# Refining a minibinder against enoyl-CoA hydratase

The target is enoyl-CoA hydratase, an enzyme of fatty acid metabolism. Its binding site combines a short helix, loops and strands near the N-terminus with a strand from later in the chain.

Target sequence: MLSVELNDLEHFCGTTIGHSPWKTVTQEMIQAFADATGDHQWIHLDVERATRETPWKSPVAHGFLTASLIPLLNQEVIDVQGKGASINYGINKLRFPAAVKSGADIRSKMELLDVSRVDDQRTLATYRTTVEIRGEDKPACVAENLVMYVA

Starting minibinder, 94 residues: GKPERDKITREFLREASKIMGKETDQEIQKYYAQVQVLFVDLGKELTEKELKKLKKETLKELKKIAKKIDNKEIAKKLKELAKKLEKALKKALQ

The two are predicted to dock like this:
């Protein structure tokens, strides 16, 4: 994990910041996400049917569950010091090239694309997050995440 | 001066990223984080005396990290980067 002062963050533009540890995406996590969002499609939850009837031969995580895990994964990659708060401000682009099977391990790779000072209190960082799947070439998710650092 | 050191810091952070940033080995990622801190510290506001000390310490630590890295190709590239940094810092401190 990289620890960096907010005022130094811009020096890392154009670099790979680092990678998170691997995290297992469990069926319990998929069920909880389904319950929270109301998306109970059988491909995510019906283990026996998904194993038998899908190309993945497994239940798969919702694409948006994968995206929602990005802040958790990324907090293990970088710790920005010298601010009061950080806000998940937005996402410029979001793609889901591959499905995440139940029980698969994922991690994030973070790249810093841009840092701009919005005003005296706010600094906007644009990251590219690639959520990788252990043992697979295609990522689970590619996102351009906007993080606002507030003094 | 500081603007020149900021340019050196950014250049060398990008070089370190090319060498180590895509490596998935956990020990290499640990050393990458240490190299990142070494290079960002070169951009800090320091007296000339403090900067000369930091230059010596940075080069020493880079060589030490290169010796510890089990990957020979990465170790070689990091040693080459340390030599490049030494030359760049000599110019910047004149």
């Amino acid at each position: 994990m990289l620890s960096v002062e907010l005022n130094d963050l811009e020096h890392f533009c154009g670099t790979t910041i680092g990678h998170s540890p691997w995290k297992t995406v469990t069926q319990e996590m998929i069920q909880a996400f389904a319950d929270a969002t109301g998306d109970h499609q059988w491909i995510h939850l019906d283990v026996e049917r998904a194993t038998r009837e899908t190309p993945w031969k497994s239940p798969v995580a919702h694409g948006f569950l994968t995206a929602s895990l990005i802040p958790l994964l990324n907090q293990e990659v970088i710790d920005v010091q010298g601010k009061g708060a950080s806000i998940n401000y937005g996402i410029n682009k979001l793609r889901f090239p591959a499905a995440v099977k139940s029980g698969a391990d994922i991690r994030s790779k973070m790249e810093l694309l841009d840092v701009s000072r919005v005003d005296d209190q706010r600094t906007l960082a644009t990251y590219r997050t690639t959520v990788e799947i252990r043992g697979e070439d295609k990522p689970a998710c590619v996102a351009e995440n906007l993080v606002m650092y507030v003094a | 001066g500081k603007p020149e050191r900021d340019k050196i810091t950014r250049e060398f952070l990008r070089e370190a990223s090319k060498i180590m940033g895509k490596e998935t080995d956990q020990e290499i990622q640990k050393y990458y984080a240490q190299v990142q801190v070494l290079f960002v510290d070169l951009g800090k506001e320091l007296t000339e005396k403090e900067l000369k000390k930091l230059k010596k310490e940075t080069l020493k630590e880079l060589k030490k990290i290169a010796k510890k890295i089990d990957n020979k190709e990465i170790a070689k590239k990091l040693k080459e980067l340390a030599k490049k940094l030494e030359k760049a810092l000599k110019k910047a401190l004149q």

No binder here has been made or tested, so all structures and binding effects are predictions. Each round is compared with the working design, the best so far, and only replacements that improve on it are carried forward. Residues belong to the binder unless marked as the target's.

## 1. Q26K+K83E

Q26K+K83E underperforms the starting design in silico. Neither position 26 in helix 2 nor position 83 in helix 4 steadily touches the target, before or after, so contacts do not explain the loss.

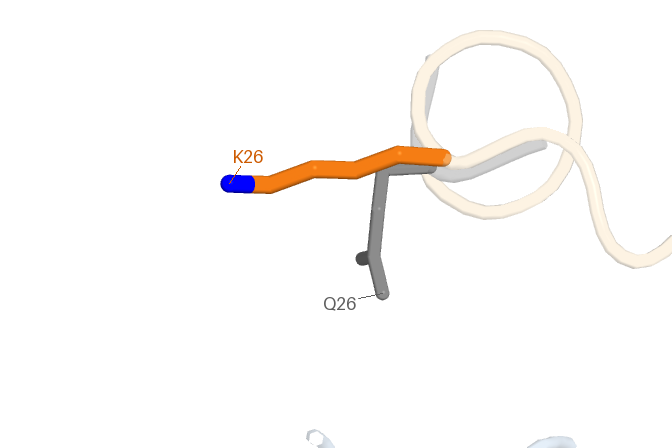
Q26K, with the old side chain gray and the new one orange; target residues, blue in other close-ups, are too distant to appear. In every panel, a dashed line is a polar contact in that particular model; the text counts only contacts that most of the models share.

## 2. Q36K+V37L

Q36K+V37L, in helix 2, is predicted to be very harmful. Q36 rests against target L2 and F12 and hydrogen-bonds to the backbone of target I17, while V37 grazes target L2 and S3. The variant cannot be placed reliably. Burying a charge or adding leucine's bulk could be responsible.

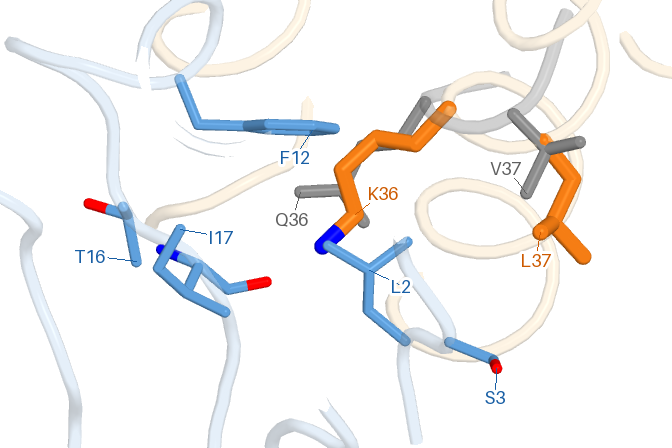
Q36K+V37L, overlaid on the earlier pose, near target L2, S3, F12 and I17.

## 3. R14F+K22R

With R14F+K22R, the binder is predicted to bind far more weakly. R14 in helix 1 hydrogen-bonds to the backbone of target C13 and lies against target T15, while loop residue K22 only brushes target H19. No dependable binding mode remains. Phenylalanine's side chain cannot supply that hydrogen bond, a plausible cause, though K22R may contribute.

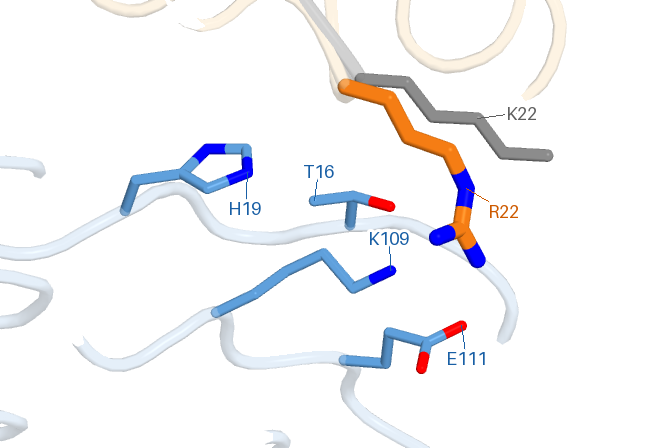
K22R, overlaid on the earlier pose, near target T16, H19, K109 and E111.

## 4. R10H

R10H, in helix 1, is predicted to be harmful. Arginine forms a salt bridge with target E10 and both touches and hydrogen-bonds to target H11. Histidine makes only a hydrogen bond to the backbone of target H11, probably being too short and too weakly charged to replace the bridge.

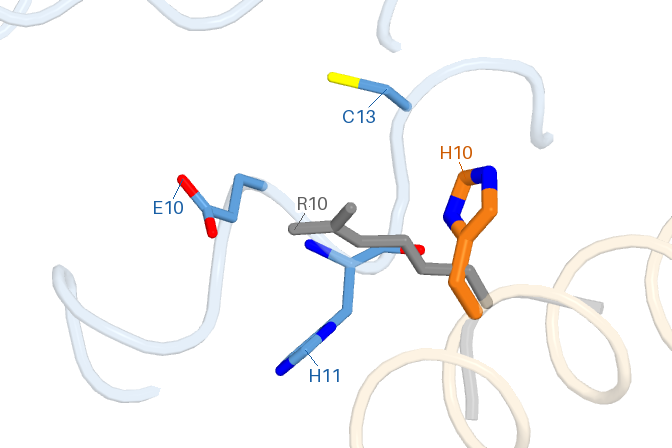
R10H beside target E10, H11 and C13.

## 5. L13I+R14I

L13I+R14I underperforms badly in silico. L13 normally nestles against target H11 and F12, next to R14's bond to the target backbone, but the variant's placement is uncertain. Isoleucine offers no side-chain hydrogen bond, and two adjacent beta-branched residues may fit helix 1 poorly.

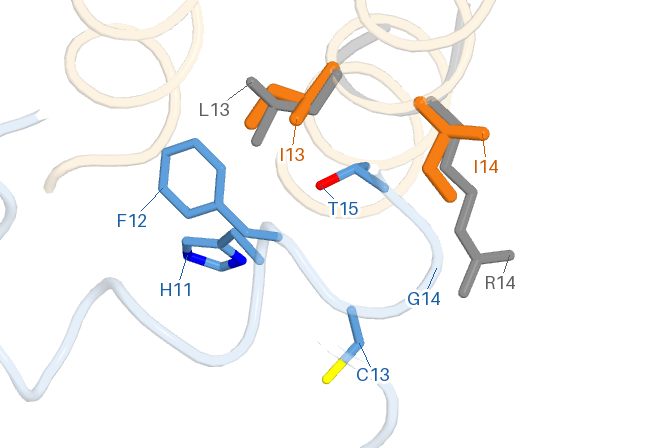
L13I+R14I, overlaid on the earlier pose, along target H11 through T15.

## 6. G21T+Y32D

Much weaker binding is predicted for G21T+Y32D. Loop residue G21 skims target T16 and H19, and Y32 in helix 2 hydrogen-bonds to the backbone of target T16. The variant finds no convincing position. Threonine may strain the loop, or aspartate may fall short of tyrosine's partner.

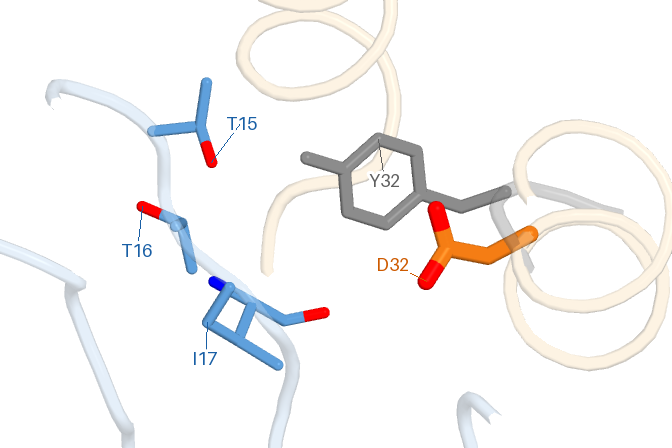
Y32D, overlaid on the earlier pose, near target T15, T16 and I17.

## 7. K22Y+V40I

K22Y+V40I underperforms in silico. Y22 hydrogen-bonds to target H19 and E132 and leans on target H19 and K109. In helix 2, I40 adds target H11 to valine's contacts with target D8 and F12. T24 and Q26 also gain contacts, but R14 and S17 lose their bonds to the target backbone. The larger side chains may shift the binder at helix 1's expense.

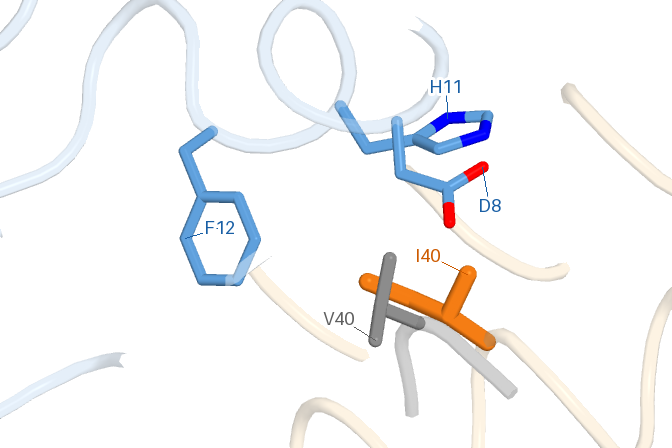
V40I beside target D8, H11 and F12.

## 8. K22D

K22D is predicted to be helpful and enters the working design. Where lysine merely brushes target H19, aspartate hydrogen-bonds to target T16 and forms a salt bridge with target K109. Reversing the charge likely turns repulsion between two lysines into attraction.

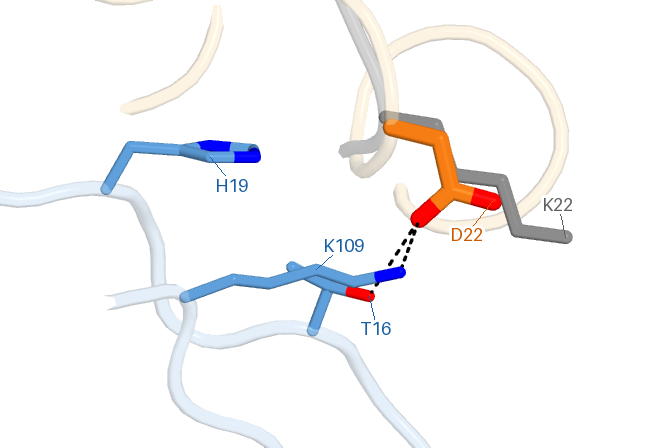
K22D beside target T16, H19 and K109.

## 9. D22T

D22T is predicted to bind far more weakly than the new working design. Threonine loses the links to target T16 and K109 and makes no lasting contact in their place. A small polar side chain is apparently not enough without the charge.

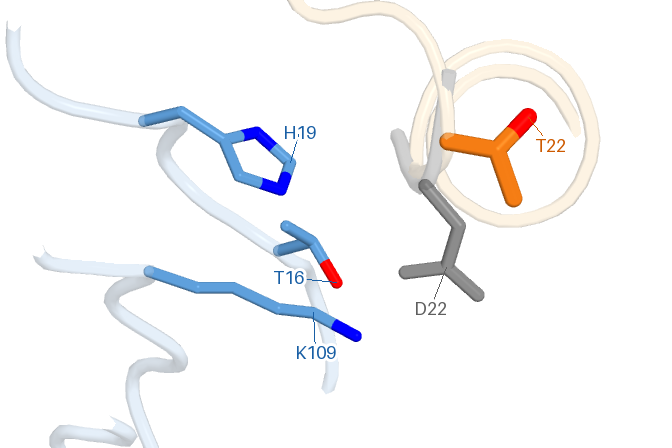
D22T beside target T16, H19 and K109.

## 10. D22Q+Q29L

In silico, D22Q+Q29L underperforms by a wide margin. It removes the charge paired with target K109 and alters Q29, which lies against target H19 from helix 2. No reliable complex emerges. Losing the salt bridge fits round 9, but leucine may share the blame.

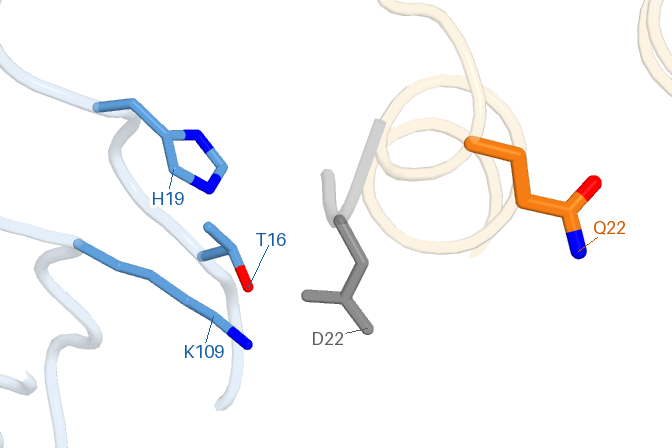
D22Q, overlaid on the earlier pose, near target T16, H19 and K109.

## 11. A33S

A33S is predicted to be harmless but brings no clear gain, so it is set aside. Neither alanine nor serine holds a steady target contact from this helix 2 position.

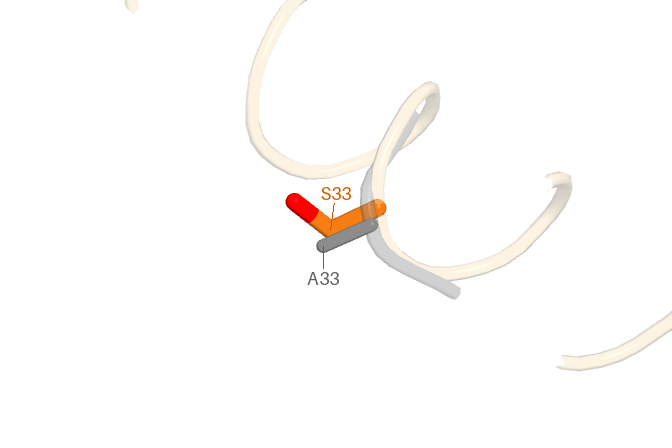
A33S, with no target residue near enough to draw.

## 12. D6N+A33S

D6N+A33S outperforms the working design in silico, and both replacements are kept. In helix 1, N6 touches target H11 just as aspartate does, while S33 now grazes target M1 and L2. Since A33S alone is neutral, the gain seems to need D6N, alone or in combination. Removing a negative charge near the target helix bearing D8 and E10 may ease repulsion.

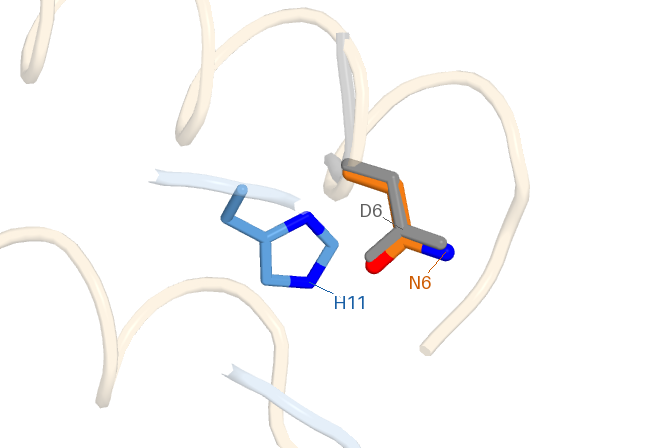
D6N beside target H11.

## 13. A66G+K76E

With A66G+K76E, the binder is predicted to bind more tightly, and both are carried forward. These positions, in helices 3 and 4, have no stable target contact before or after. Elsewhere, Q26 and Q29 gain hydrogen bonds to the backbone of target H19, and Q26 meets target P21. Meanwhile R14 leaves target T15, and D22 and Y32 lose their hydrogen bonds to target T16. The binder appears to resettle, though the contacts do not reveal why.

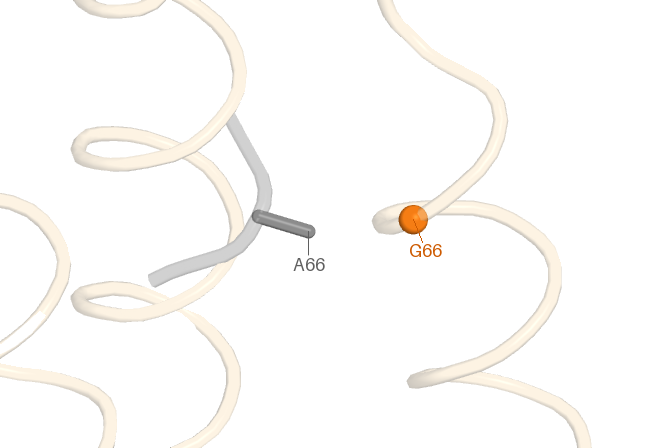
A66G, with the old binder overlaid on the new pose and no target residue near enough to draw.

## 14. D41E+A88I

D41E+A88I performs about the same in silico and is not kept. Glutamate leaves a negative charge in helix 2 close to target D8, so any repulsion presumably persists. Position 88 in helix 4 has no steady target contact either way.

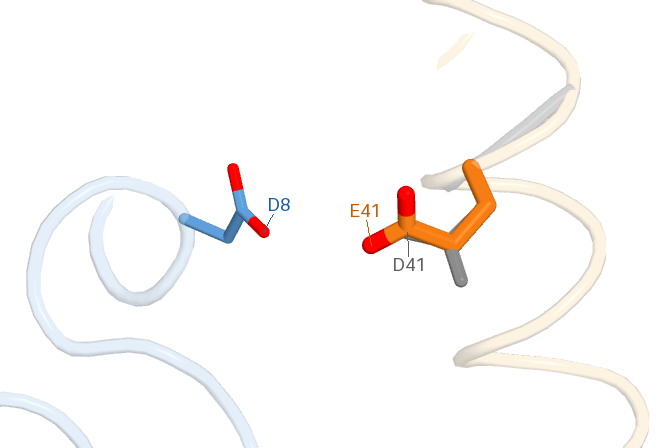
D41E beside target D8.

## 15. S33T+K44R

S33T+K44R, in helix 2, is predicted to be harmful. By now S33 hydrogen-bonds to the backbone of target M1 and sits against target L2, and threonine keeps only the latter contact. R44 loses lysine's salt bridge with target D8. R14, D22 and Q29 recover earlier contacts, but T24 and Q26 let go of target H19, and Q26 of target P21. Even conservative replacements can evidently upset polar geometry, though neither is tested alone.

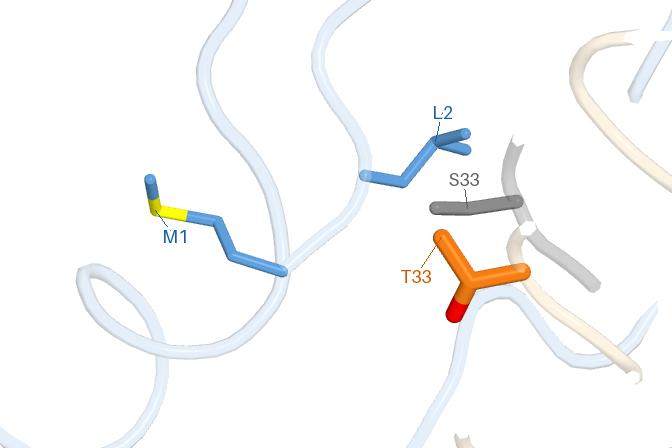
S33T beside target M1 and L2.

## 16. L13Y

L13Y is predicted to be severely harmful. Leucine fits against target H11 and F12, whereas the tyrosine variant has no trustworthy placement. The larger, hydroxyl-bearing ring probably overfills this spot.

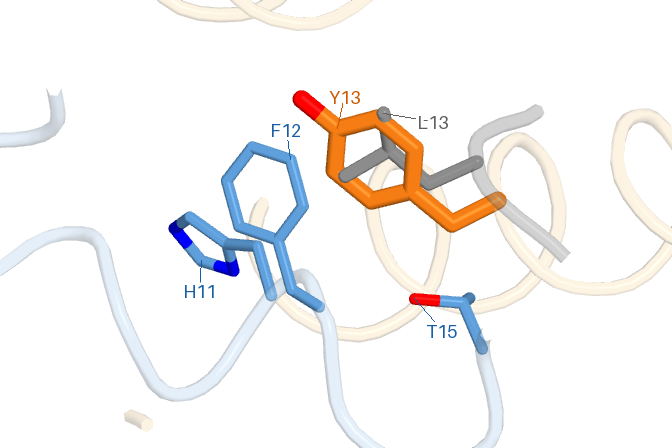
L13Y near target H11, F12 and T15.

## 17. L13P+S17K

L13P+S17K greatly underperforms in silico. P13 retains target F12 but loses target H11. K17 touches target T16, giving up serine's bond to that residue's backbone and its contact with target T15. N6 also leaves target H11, and S33 loses its bond to target M1. Proline may distort helix 1, and lysine may be too long for serine's place.

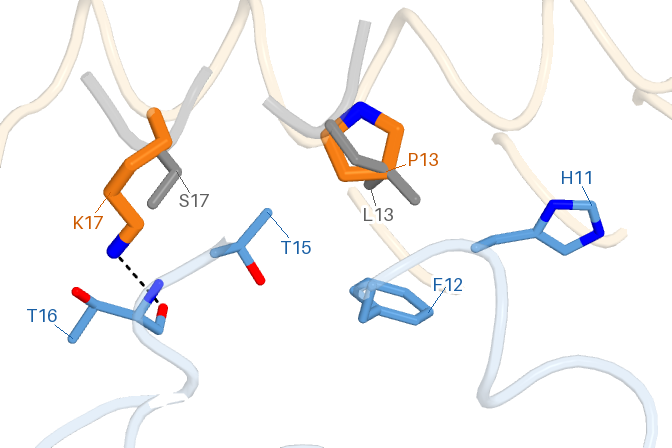
L13P+S17K beside target H11, F12, T15 and T16.

## The resulting design

The best design comes from round 13. It carries D6N+K22D+A33S+A66G+K76E and far outperforms the start in silico, with a confidently predicted interface.

Final sequence: GKPERNKITREFLREASKIMGDETDQEIQKYYSQVQVLFVDLGKELTEKELKKLKKETLKELKKIGKKIDNKEIAEKLKELAKKLEKALKKALQ

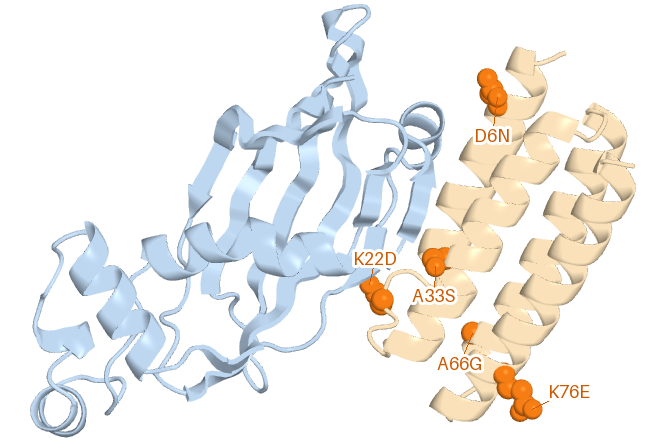
The final complex, with the target pale blue, the binder pale orange and side chains changed from the start as orange spheres.

## What this target wants from a binder

Along helix 1, the predictions favor covering target H11 with N6, T9, R10 and L13. Leucine at 13 also meets target F12, and every variant replacing it fares much worse. Arginine is preferred to histidine at 10, although its salt bridge is absent from the final model. R14 and the small S17 supply hydrogen bonds to the target backbone.

In the loop, the clearest predicted gain from a single replacement is aspartate at 22, opposite target K109, though that pairing is not among the final model's steady contacts. Nearby, T24 rests on target H19 and R107.

Along helix 2, the favored design uses polar Q26, Q29 and S33 to bond to the target backbone, Q36 and V40 to cover target F12, and K44 to pair with target D8.

The predictions argue against a bulky ring at 13, against removing the negative charge at 22, and against adding contacts at the cost of helix 1's hydrogen bonds to the target backbone.